# Side-chain replacements in a nanobody designed against ureidoglycolate lyase

The target is ureidoglycolate lyase from Gammaproteobacteria, an enzyme of purine breakdown.

Target sequence: MEGENGAVGLSIFHNLLPTLMPFKIEMLERHPLGSQSFVPLARQKILIVVALPLDQQHPHEQQISAFISNGQQSIIYHQGVWHHPLITLEANSDFLVIDRIGEGQNCDIYMLSQPVLVVEPCV

Starting nanobody, numbered sequentially along the chain: EVQLQESGGGLVQAGGSLRLSCAASGSSISGYIVGWYRQAPGKQREVVAVINPYGSTYYVDSVKGRFTISRDNAKNTVYLQMNSLKPEDTAVYYCNVRPYYGGGVEEWGKGTLVTVSS

Predicted complex (target, then binder):
Amino acid sequence: MEGENGAVGLSIFHNLLPTLMPFKIEMLERHPLGSQSFVPLARQKILIVVALPLDQQHPHEQQISAFISNGQQSIIYHQGVWHHPLITLEANSDFLVIDRIGEGQNCDIYMLSQPVLVVEPCV
Amino acid sequence: EVQLQESGGGLVQAGGSLRLSCAASGSSISGYIVGWYRQAPGKQREVVAVINPYGSTYYVDSVKGRFTISRDNAKNTVYLQMNSLKPEDTAVYYCNVRPYYGGGVEEWGKGTLVTVSS
């Protein structure tokens, strides 16, 4: 945890409804002052979206990758990694968020020049 | 379902201020990313400001330092404080909500007209 007065924050989040596909991504985030972890609480599947950097301030919009976790793993975004907020796929999903709380700018938001659609993976 | 109602639009002289409100009903917006978008006649709708559930914000460059987005989760309401208004800010302003962590659908308000006279 970096920055003045930073501390570890714990939050529980619950999504009632499933996520409909295709899912439109319009923005990415990064946390320059600390890592961020997501812990599924009932082995729910999640959609993970990350982007490679274009430069020190911007993600590469043509280098966006999407993955589905099997719900048995926790996800850690390293400090400064461009990502979409974690996307729960199933109804009644619960997850623990572990991140930095404190003063300072710890969330950069980048609005994509064009939305990106994530389609349902083939099964 | 989240239903959105904008208010606070109107006619204002350049240099003036307005505060837009977006009242949400049906469900809490505390887990939503909320935005204000605008559409001038004959133009595409563009993002103006966005606020996530943790209070982090984005502003399009043309409004930075003049506009402030905020949310009051207890009132289920989002605001856009618009200061130092310019004629080019004239547009219909729309409130938008999207589930931040998935689990639902995007919703739009019906819009409120802001006219800035020179």

The target site combines strand residues, including F13, N15, M27, E29, F38, I109 and M111, with loops around L17–T19, P85–T88 and G104–C107. All structures and effects on binding are computed estimates, not measurements. Each variant is compared with its parent, the best design so far, and all replacements are in the binder.

## Y100->H + G103->Q

Y100->H + G103->Q, both in CDR3, is predicted to bind far worse. In the parent, Y100 hydrogen-bonds to target E29 and lies against P85, while the G103 backbone bonds to target T19. The variant has no reliable placement; histidine may fall short of E29, or glutamine may crowd the loop.

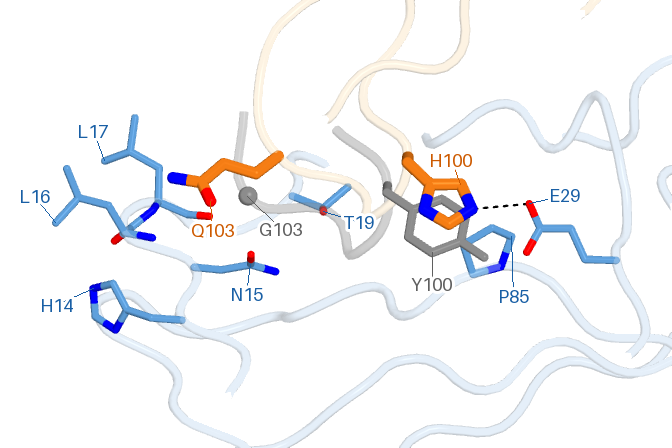
Y100->H + G103->Q near target N15, T19, E29 and P85, with old side chains gray, new ones orange and target residues blue. Only one of the repeated predictions is pictured each time, with dashes for its possible hydrogen bonds; the text goes by what most predictions agree on, which may be fewer bonds.

## Y100->W + Y101->W

Y100->W + Y101->W is expected to hurt greatly. The parent's Y101 rests among target F13, F38, P85, L86 and F95, and its backbone bonds to N15 and T88. The tryptophans may be too bulky for this part of CDR3, and no dependable complex emerges.

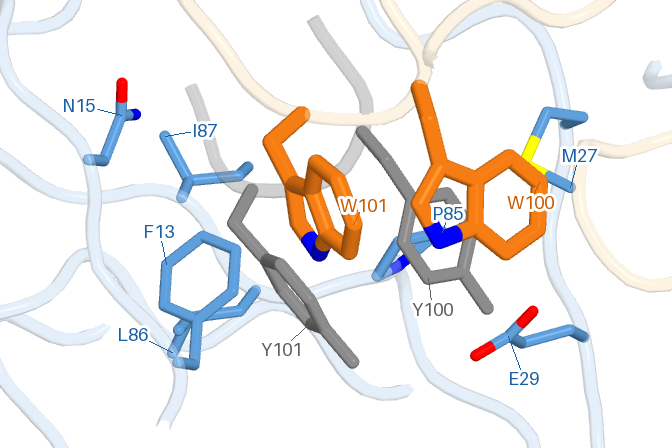
Y100->W + Y101->W beside target F13, E29, P85 and L86.

## S56->T + Y100->R

Much weaker binding is predicted for S56->T + Y100->R. The parent's S56, in CDR2, touches target C107. Arginine could in principle pair with target E29, but it gives up the tyrosine ring against P85. The binder's position becomes uncertain, and neither replacement can be singled out.

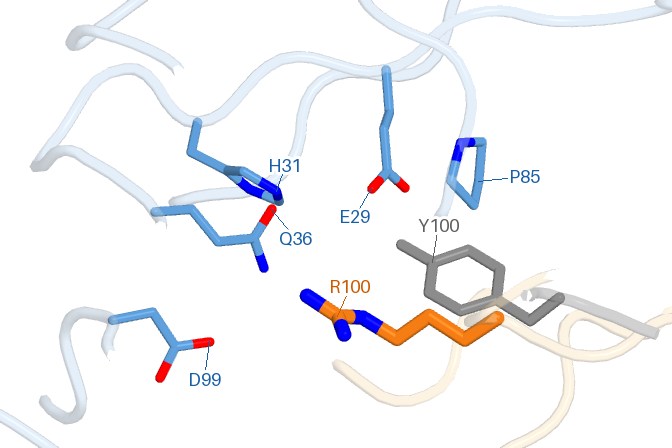
Y100->R near target E29, Q36, P85 and D99.

## I33->H + S56->A

I33->H + S56->A is predicted to bind much worse. Histidine brings polarity to CDR1 where I33 meets the nonpolar target M27, and alanine removes a hydroxyl near C107. Either may matter, but no trustworthy arrangement is available to inspect.

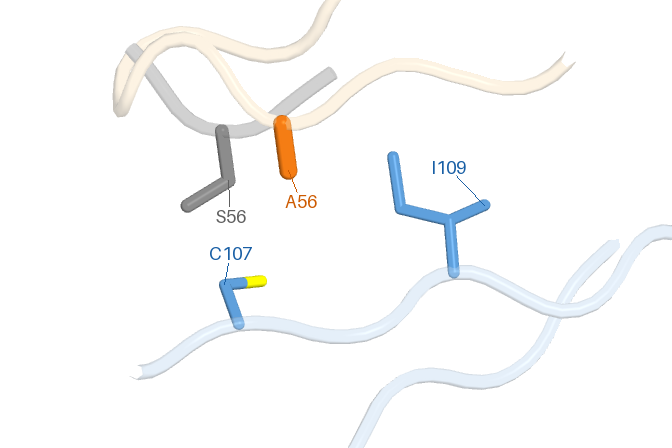
S56->A beside target C107 and I109.

## N52->S + V105->I

N52->S + V105->I is expected to hurt severely. In the parent, N52 of CDR2 hydrogen-bonds to target E29, whereas V105 of CDR3 only grazes L20. The shorter serine may fit its surroundings less well, though the unresolved docking leaves the cause open.

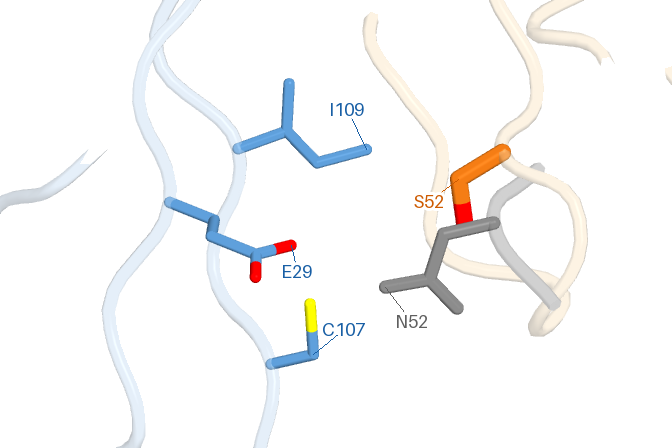
N52->S near target E29, C107 and I109.

## Y101->F + G103->V

For Y101->F + G103->V, predicted binding falls sharply. Phenylalanine retains the ring that faces target F13 and F38, while branched valine restricts a backbone that bonds to T19. Valine is the more drastic change, but the variant settles nowhere clearly and the effects cannot be separated.

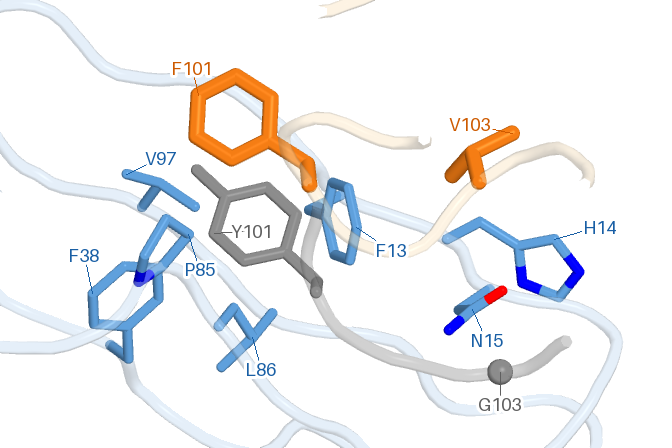
Y101->F + G103->V near target F13, N15, F38 and L86.

## V50->T + S56->F

V50->T + S56->F, both in CDR2, is predicted to bind far worse. Threonine puts a hydroxyl where V50 makes nonpolar contact with target M111, and phenylalanine adds bulk near C107. The complex is too uncertain to show which matters.

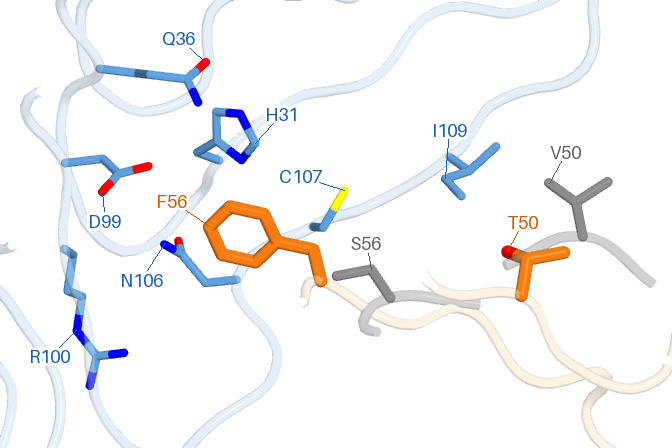
V50->T + S56->F near target N106, C107 and I109.

## Y54->F + G102->R

Y54->F + G102->R is expected to hurt substantially. The parent's Y54, in CDR2, has no consistent target contact, but the G102 backbone bonds to target N15. Arginine may not fit such a close approach, and no convincing binding mode remains.

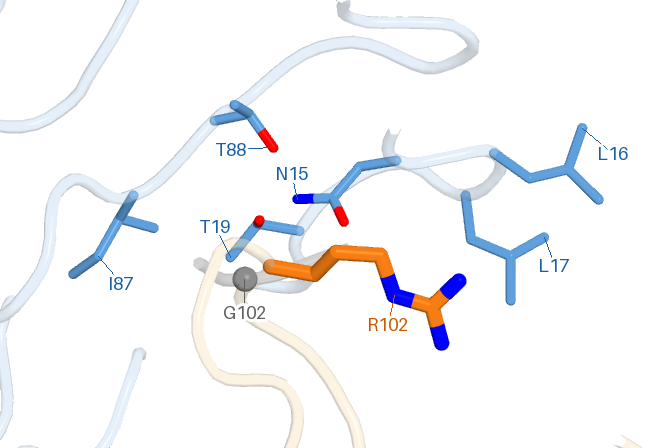
G102->R near target N15, L17 and T88, with the variant overlaid on the parent's pose.

## N52->R + Y101->F

Predicted binding is far poorer with N52->R + Y101->F. Arginine complements the charge of target E29 but is much longer than the asparagine bonded there. Crowding is plausible, as is a cost from losing the Y101 hydroxyl; the binder cannot be placed with confidence.

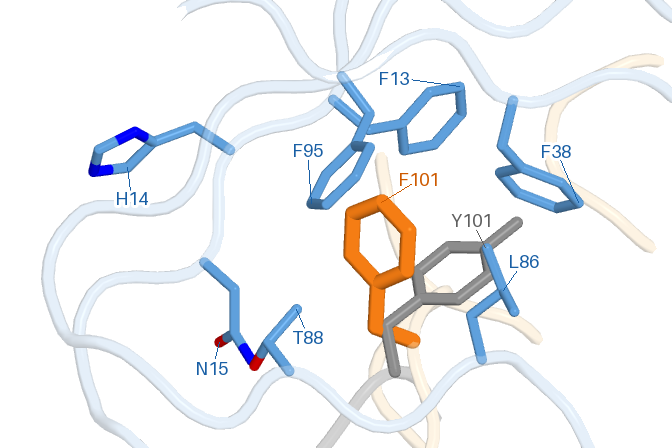
Y101->F among target F13, F38, L86 and F95.

## Y101->W + G103->N

Y101->W + G103->N is predicted to bind much worse. Both enlarge the stretch of CDR3 whose backbone bonds to target N15, T19 and T88. The absence of a well-defined complex is consistent with limited room there.

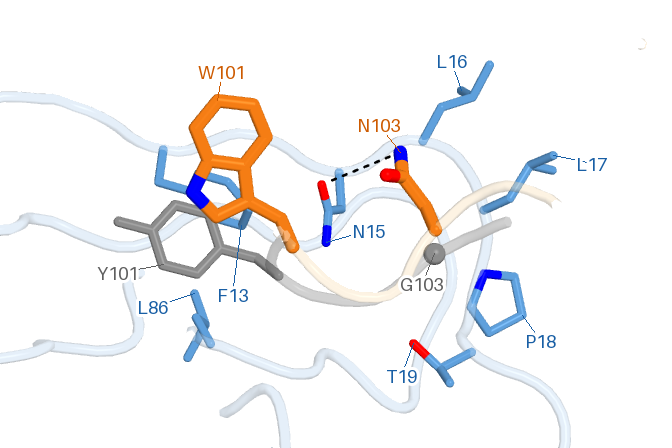
Y101->W + G103->N near target F13, N15, T19 and L86.

## N52->K + Y101->I

N52->K + Y101->I is expected to hurt badly. Lysine replaces the compact amide bonded to target E29, and isoleucine substitutes a short, branched group for the ring against F13 and F38. Suitable charge and hydrophobicity apparently do not suffice, since the docking is unreliable.

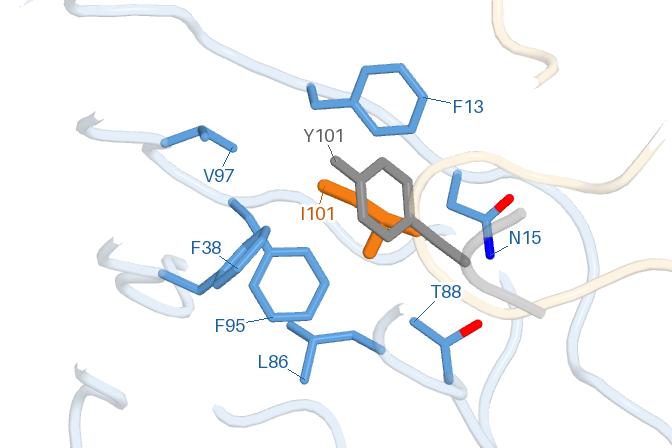
Y101->I among target F13, F38, L86 and F95.

## T57->L + Y58->R

A large loss of binding is predicted for T57->L + Y58->R in CDR2. The parent's T57 merely brushes target I109, whereas Y58 covers I109 and M111. A charge probably suits this nonpolar patch poorly, although no credible pose confirms it.

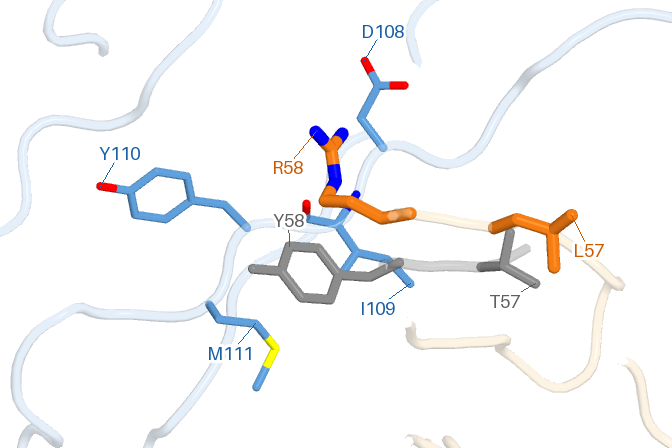
T57->L + Y58->R along target D108, I109, Y110 and M111.

## I33->F + S56->F

I33->F + S56->F is predicted to bind better and becomes the parent. F33 keeps the contact with target M27 and also reaches P85. F56 extends from target C107 to Q105 and N106. Both rings appear to cover more surface, so neither alone earns the credit. Because F56 is accommodated here, the earlier loss with V50->T + S56->F probably owes more to the threonine.

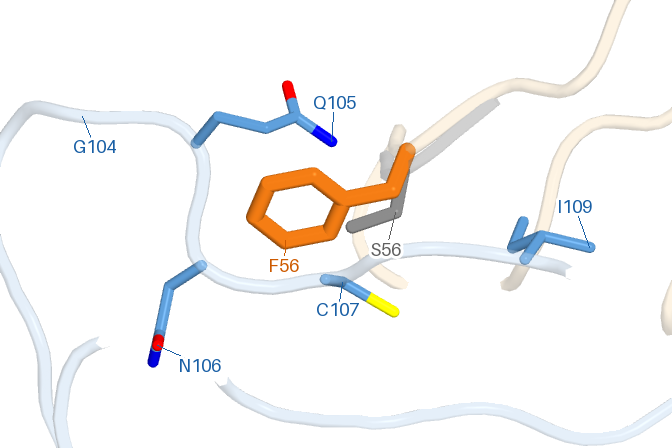
S56->F beside target Q105, N106 and C107.

## N52->R + G102->N

N52->R + G102->N is expected to hurt heavily. In the new parent, N52 touches target I109 as well as bonding to E29, and the G102 backbone still bonds to N15. Both replacements add bulk at close contacts, which may explain why no clear placement is found.

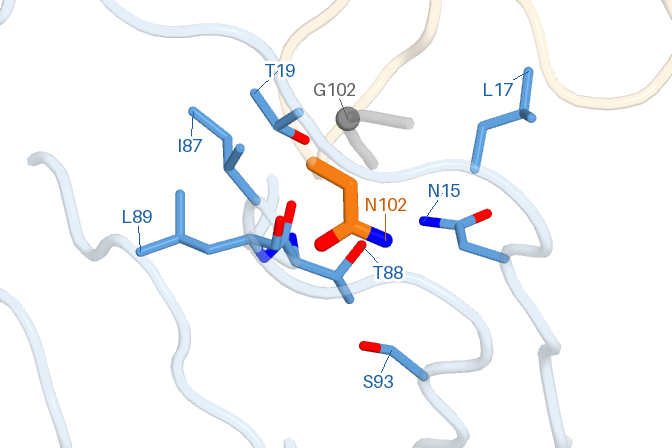
G102->N near target N15, L17 and T88, with the variant overlaid on the parent's pose.

## R98->I + E106->G

R98->I + E106->G, in CDR3, is predicted to bind worse. I98 still touches target E26 but cannot form the arginine's salt bridge. G106 removes a possible repulsion from E26, along with a salt bridge to target K24. Elsewhere, binder F33 trades P85 for I109 and M111, framework V47 leaves M111, and F56 leaves Q105. The lost charge pairs and shifted packing may both contribute.

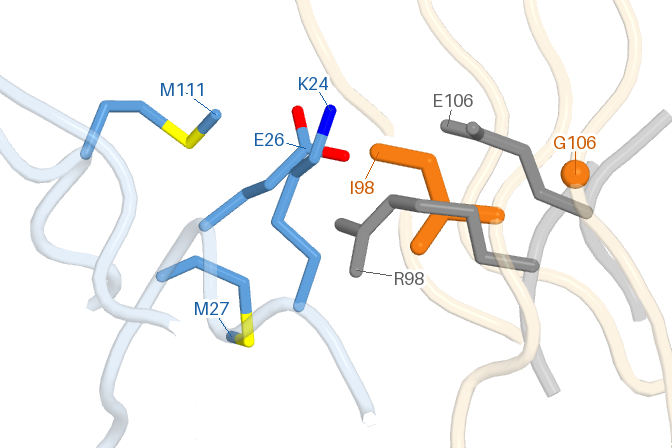
R98->I + E106->G near target K24, E26 and M27.

## Y58->F + Y101->R

Y58->F + Y101->R is expected to help and is carried forward. F58 still covers target I109 and M111, so the hydroxyl seems dispensable. R101 stays against target F13, F38 and L86, presumably through its aliphatic stem, but loses P85, F95 and the backbone bonds to N15 and T88.

The neighboring backbone takes new partners: binder G102 bonds to target L86, and G103 exchanges T19 for N15 and L17. Binder N52 loses its bond to E29, and R98 no longer lies against E26. The rearranged loop may account for the gain, but the contacts do not settle this and neither replacement is tested alone.

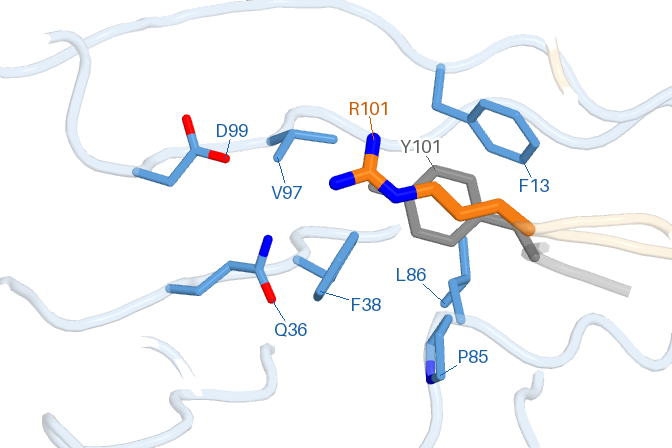
Y101->R among target F13, F38, L86 and D99.

## F58->L + G103->T

F58->L + G103->T is predicted to bind far worse. Leucine offers a smaller surface to target I109 and M111. Threonine may distort the G103 backbone, which in this parent bonds to target N15, L17 and T88. The variant's position on the target is undetermined.

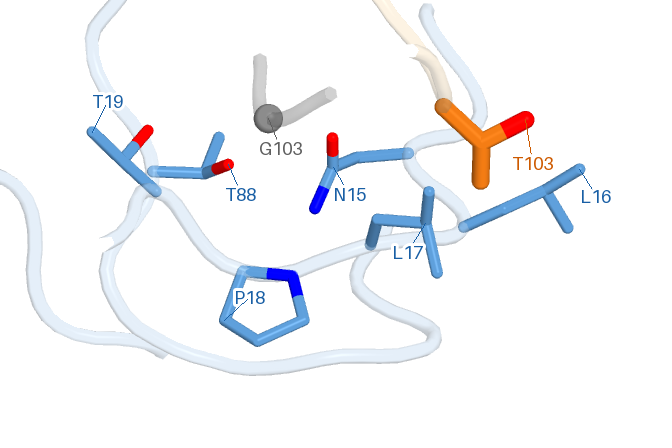
G103->T near target N15, L17 and T88, with the variant overlaid on the parent's pose.

## Final design and what the target favors

The best design carries I33->F + S56->F + Y58->F + Y101->R. It is predicted to bind better than the start, with moderate confidence in its interface.

Final sequence: EVQLQESGGGLVQAGGSLRLSCAASGSSISGYFVGWYRQAPGKQREVVAVINPYGFTFYVDSVKGRFTISRDNAKNTVYLQMNSLKPEDTAVYYCNVRPYRGGGVEEWGKGTLVTVSS

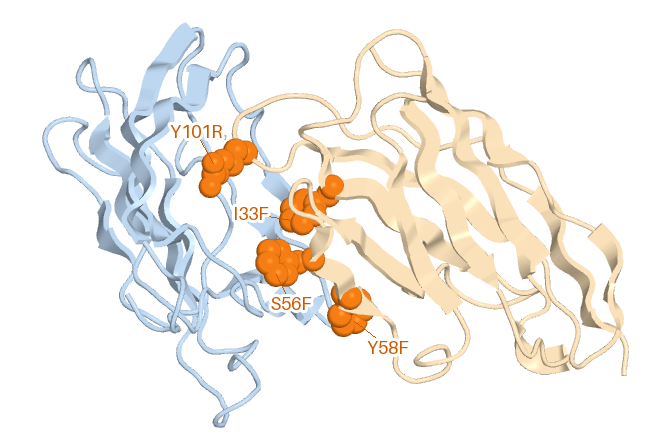
The final complex, with the target pale blue, the binder pale orange and side chains that differ from the start as orange spheres.

The predictions favor nonpolar coverage of target M27, P85, I109, M111 and the Q105–C107 loop. The binder supplies this with phenylalanines at 33, 56 and 58 and valines at 47 and 50. They also favor keeping the compact N52 against target I109, and Y100, whose ring and hydroxyl suit P85 and E29. At binder position 101, tyrosine or arginine lies against target F13, F38 and L86, with arginine in the best design. Glycines at 102 and 103 appear to let the backbone bond directly to target N15, L17, L86 and T88.

The predictions disfavor variants that add side chains at those glycines, replace N52 or Y100, put polar groups at 33 or 50, remove the ring at 58, or strip the charges from 98 and 106 together. Variants with phenylalanine, tryptophan or isoleucine at 101 also fare poorly, though always alongside a change at 52, 100 or 103. Every replacement is tested in a pair, so these preferences for individual positions remain inferences.